The target was a DUF6794 domain-containing protein from Lewinellaceae.

Target sequence: MKKYTTLLSLAMLMATGLSAQQLGKPAETESEFDKAYAWRIRQENLDGVYIPKDLTEAFLELNRLTEKSSREKYRNAPEEEATHRLFFSLGRWITTNWSFYEGSRLSEFLRKLGLHHPDDMALFIMITWHRSLNQSPLEVKNLVDSLEAKRKEELKEYLERGTLLKEETRPKEKNQRERE

Starting binder: MFYSESDYTAKGYAEFEERLKGMTPNEAIVAFFEIEMEIDFDDPDGDAFLVALKSLLRDHLERNR

Co-folded model of the target and the binder:
């Protein structure tokens, strides 16, 4: 199902005699989007998949998906190396399986922590999972600030290079999946 | 180990390509992740193999969106 029935919304606007300023306007589209988002972030299950409500449940799911020997390899590798290596696979699985682009209760939890980009949300989970496996402090605020600062710096570098965002290691918000 | 690019492409690449047939996007990602976890983190030839498999995965995901 398409997330938006913009055509239907436009037809209803015309039928009700609403002002032209509301035809196809973001406010009405935002209202329908906001209602769908509000519904999605309350669901325990989306598309047949259980959605963790917080980091604790996310870690439990990641532990369930992985064998102990695999988790030991992950735990024992340096944090940056381990998370970078697995980001394409596990990070993509996280964003897709837990609906980070469309919205879910887990992505909303992460947005409330200060994260905005689905890829940063996935990386945050992977980094905090690595720290939890090593019984290290999660340092949530510092990590959120670091990820947000890095994304801001990557955007700045992209804009300085020219018109098209090159397919960097961390793609743009809309085009993250197209490259890398 | 599949470290020669020619041996690697002939064997591991074809095996993964065959495994992908019929997989949903989520199943395909898990299959790739399982291979990724079997390869040591400090293995440059393993990294090259994973780059090759990643191309197959991307194509599969696009075809099965």

All structures and binding effects described here were predicted by computation, not measured.

The first design swapped F33Y and E38P in the binder's second helix, and it ranked worse than the starting binder, which remained the reference. F33 had rested against target T66, L86 and L90, while E38 only grazed target K73. The variant could not be placed reliably. A hydroxyl among leucines or a helix-disrupting proline could each have been responsible.

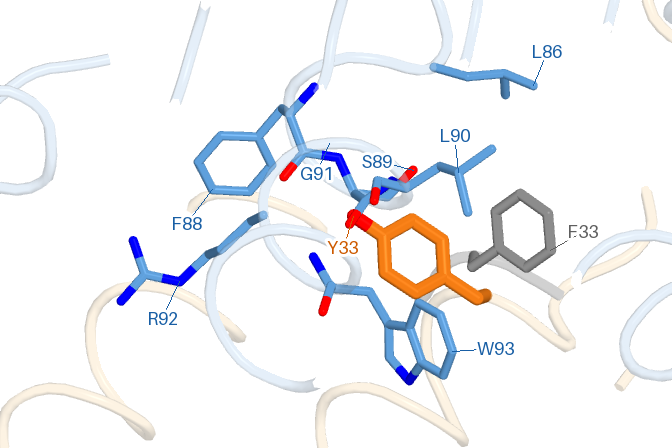
F33Y overlaid on the earlier pose near target L86, S89 and L90, with the old side chain gray, the new one orange and target residues blue. Each close-up shows one of several predicted models, with close polar atoms joined by dashes; the text counts only contacts that most of the models share.

With E36N and F41N, predicted binding was reduced. Helix residue E36 had touched target L86 and hydrogen-bonded to target S89 and, through a backbone contact, R85. Loop residue F41 had nestled among target K73, Y74, A77, A82 and R85. No dependable pose emerged, plausibly because asparagine shortened one side chain and made the other polar.

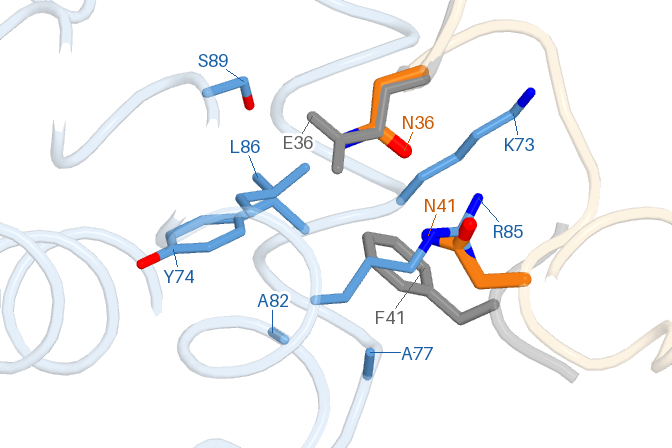
E36N and F41N overlaid on the earlier pose near target Y74, R85 and S89.

F2K, in the binder's N-terminal loop, left the ranking about the same and was not kept. The pose shifted, but neither side chain made a lasting contact with the target.

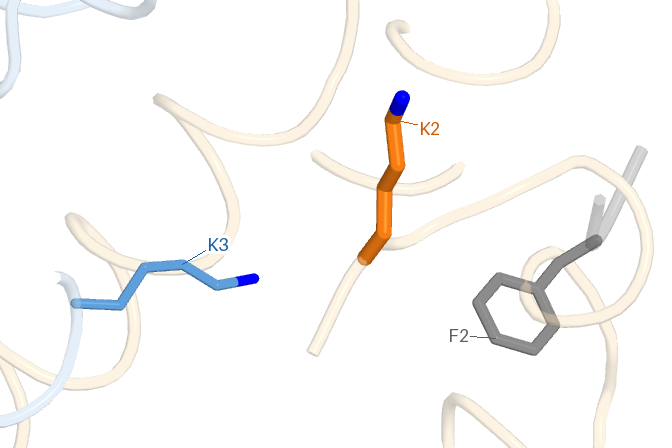
F2K near target K3, with the old binder overlaid on the new pose.

The single swap F41G ranked worse. It removed the ring that had filled the site around target Y74, A77 and A82, and the binder's placement became uncertain. This suggested that the loop needed nonpolar bulk here, although glycine may also have loosened it.

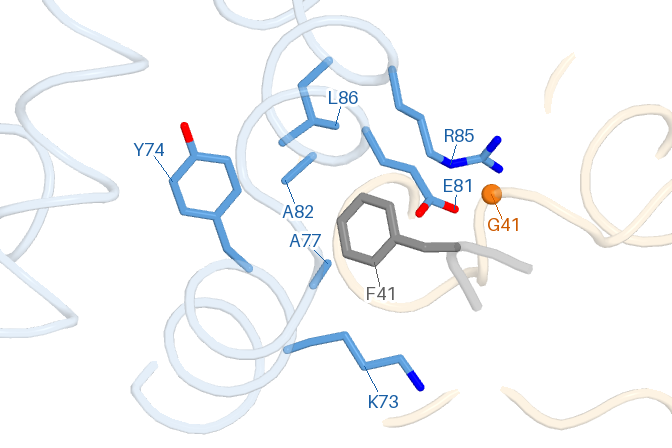
F41G with target K73, Y74, A77, A82 and R85.

Combining F32K and D47E reduced predicted binding. F32, in the second helix, had leaned on target S89, and D47, in the third, had formed a salt bridge with target R85. With no reliable pose, the cost of a new positive charge could not be separated from that of a longer acid.

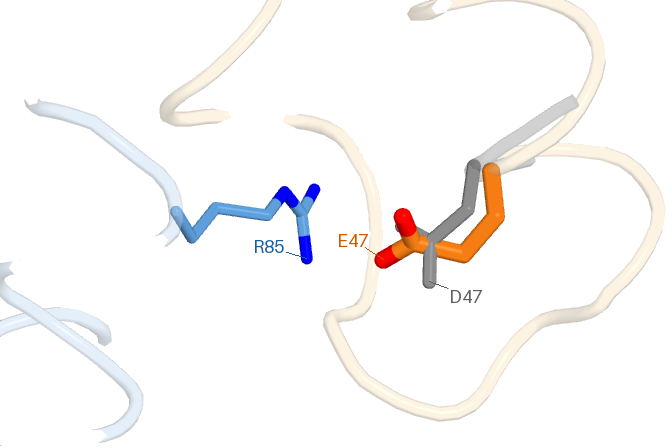
D47E overlaid on the earlier pose beside target R85.

F2H with F33M ranked far better and became the reference. Position 2 still had no steady partner. Where F33 had met target T66, L86 and L90, M33 met L65, S89 and L90, and binder N26 moved its hydrogen bond from target W93 to N97. Flexible methionine may have fitted this leucine-rich surface better than a rigid ring, but neither swap was tested alone.

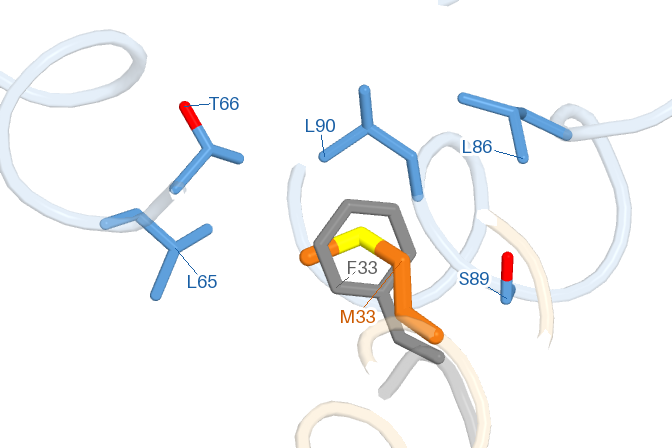
F33M with target L65, T66, L86, S89 and L90.

E38Q, in the second helix, improved predicted binding and was carried forward. Both glutamate and glutamine made a backbone hydrogen bond with target K73, so the contacts did not explain the gain.

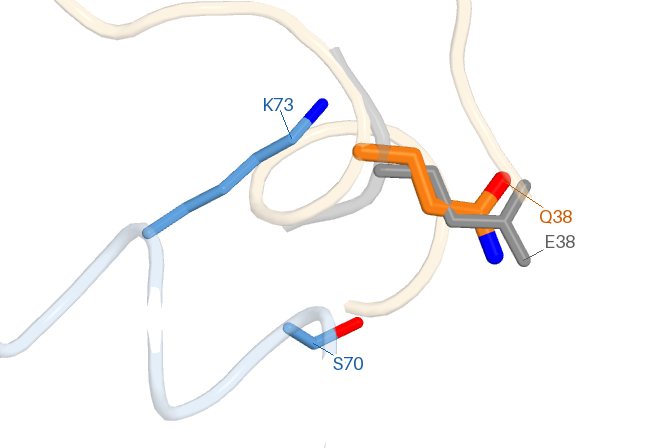
E38Q beside target S70 and K73.

After A48K, predicted binding was essentially unchanged, and the reference stood. Neither alanine nor lysine at this third-helix position consistently reached the target.

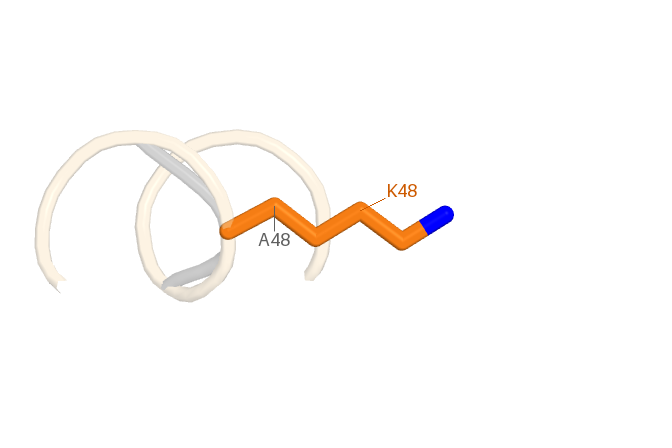
A48K, with no target residue close enough to be drawn.

The design carrying N26Y and L50E ranked far worse. N26, early in the second helix, had touched target W93 and hydrogen-bonded to N97, while L50, in the third, had lain against target R85. The variant had no trustworthy pose. Tyrosine may have been too large to replace asparagine, or glutamate may have lacked the nonpolar surface that leucine offered the arginine's stem.

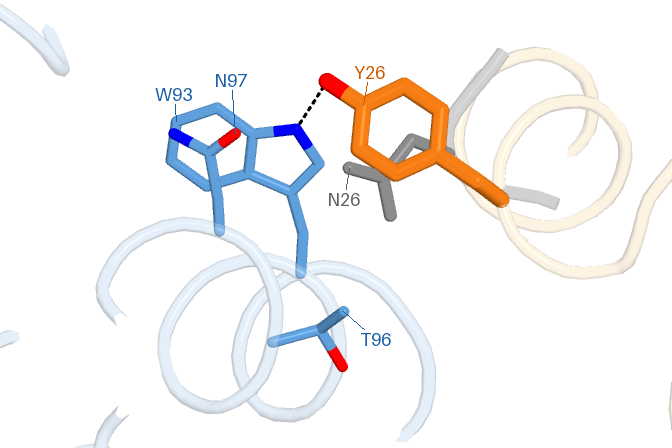
N26Y with target W93, T96 and N97.

P25F and M33H, both in the second helix, sharply reduced predicted binding. P25 had made no steady contact, whereas M33 had sat against target L65, S89 and L90. The binding mode became uncertain. A polar ring among leucines was a plausible cause, echoing the design with tyrosine here, though losing the proline could also have mattered.

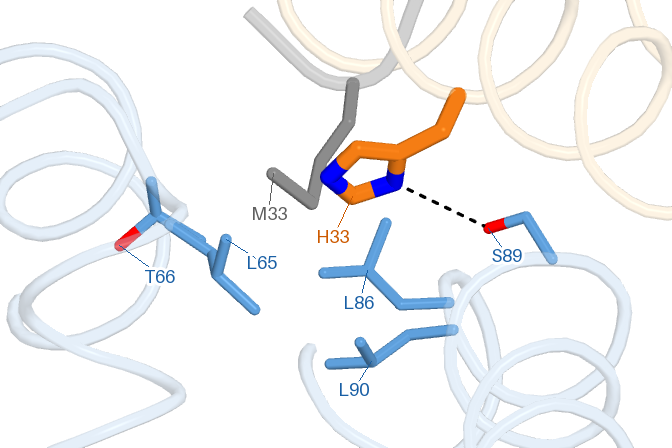
M33H with target L65, L86, S89 and L90.

M33L ranked about level with the reference and was not adopted. Leucine kept the contacts with target S89 and L90 and exchanged L65 for L86. Elsewhere, a hydrogen bond that the reference by then showed between binder H2 and target K73 disappeared. The site appeared to accept either nonpolar, nonaromatic side chain.

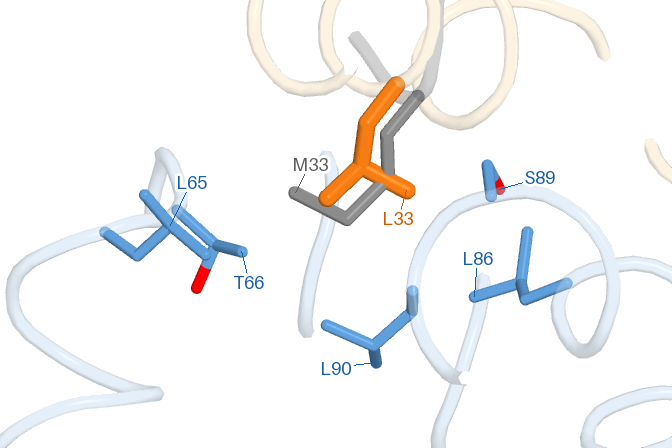
M33L with target L65, L86, S89 and L90.

Together, I29L and R58I improved predicted binding, giving a new reference. In the second helix, L29 retained the contacts of I29 with target S89 and R92 and added W93. In the third, I58 settled against target F88, which R58 had only brushed. Binder M33 gained target L86, while it and F32 lost target S89. Better nonpolar contact with the target's aromatic rings probably helped, but the credit could not be divided.

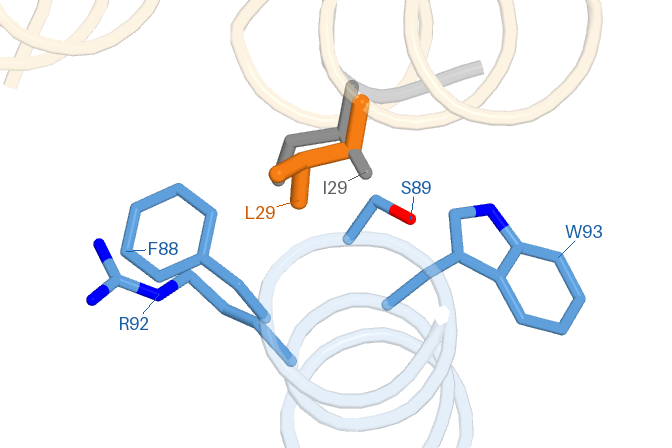
I29L with target F88, S89, R92 and W93.

The loop swaps D40H and F41M produced little change in rank and were set aside. H40 kept the backbone hydrogen bond with target R85 but lost the salt bridge to K73. M41 stayed against target A77, A82 and R85 and added E81, giving up K73, Y74 and L86. New contacts may have compensated: binder E34 reached target E67, and binder Q38 gained hydrogen bonds with target S69 and K73.

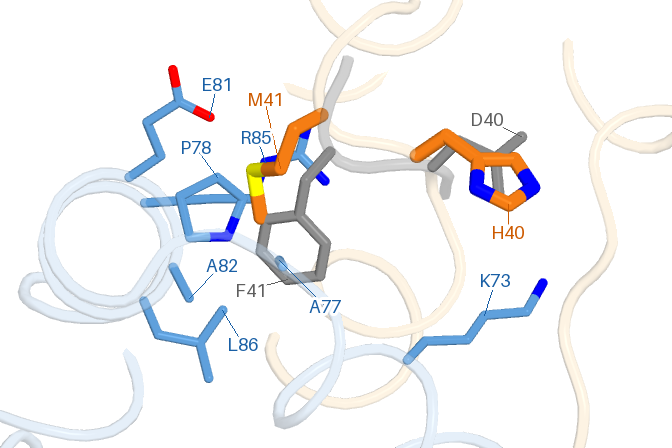
D40H and F41M with target K73, A77, E81, A82 and R85.

For E34Y with M37V, both in the second helix, predicted binding was greatly reduced. E34 had only skimmed target L65 and S70, but M37 had reached target T66, S70, Y74 and L86. No pose was dependable. Short, branched valine probably could not span that site, although the added tyrosine may also have interfered.

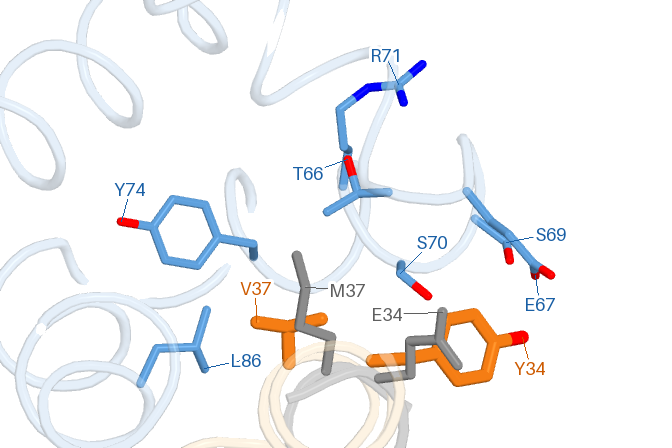
E34Y and M37V overlaid on the earlier pose near target T66, S70, Y74 and L86.

L29N and E36D ranked far worse. N29 made only glancing contact with target R92 and W93, where L29 had fitted closely. D36 preserved the hydrogen bonds of E36 and added a salt bridge with target R85. The pose shifted, bringing binder M33 to target W93 and M37 to W129 but separating binder H2, N26 and V30 from target K73, W93 and L65, respectively. Lost nonpolar contact at position 29 seemed the likelier cause, though it was not isolated.

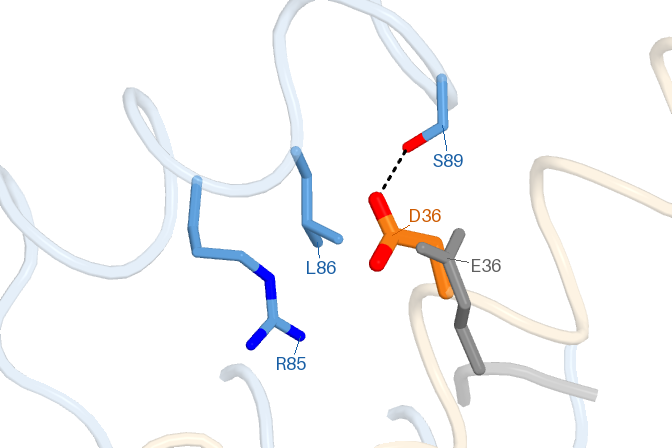
E36D near target R85, L86 and S89, with the old binder overlaid on the new pose.

With the loop swaps H2I and I39Y, the design ranked worse. I2 lost the hydrogen bond to target K73, and Y39 only grazed target K73 and R85, without the backbone hydrogen bond that I39 had made with R85. Binder E36 and L50 also lost side-chain packing against target R85, and M33 against L86. Tyrosine may have disturbed the arrangement around that arginine, but either swap could have contributed.

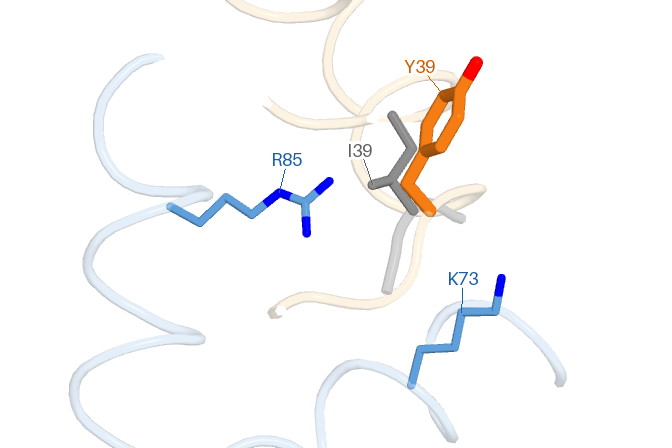
I39Y beside target K73 and R85.

The best design overall carried F2H, I29L, F33M, E38Q and R58I. It ranked far better than the starting binder, and its interface was predicted with confidence.

Final binder: MHYSESDYTAKGYAEFEERLKGMTPNEALVAFMEIEMQIDFDDPDGDAFLVALKSLLIDHLERNR

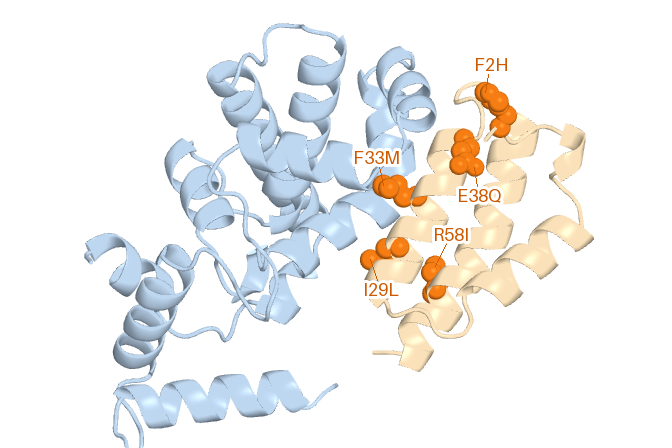
The final complex, with the target pale blue, the binder pale orange and side chains that differ from the start shown as orange spheres.

The predictions favored a binder whose second helix laid nonpolar side chains along the target: leucine at 29 against target R92 and W93, methionine or leucine at 33 against L86 and L90, and a long methionine at 37 reaching Y74. Binder position 41 suited phenylalanine or, alongside D40H, methionine near target A77 and A82. In the third helix, binder K54, L57, I58 and L61 covered target F88. Target R85 was the polar centre, held by backbone hydrogen bonds with binder E36, I39 and D40, a salt bridge with D47 and contact with L50. Glutamine was preferred to glutamate at binder position 38, and the best design retained N26 beside target W93.

The predictions disfavored glycine at binder position 41. With less certainty, because the swaps came in pairs, they also disfavored polar rings at 33, asparagine at 29 or 41, valine at 37 and tyrosine at 26 or 39. Lysine at binder position 2 or 48, where it found no steady partner, offered no predicted benefit.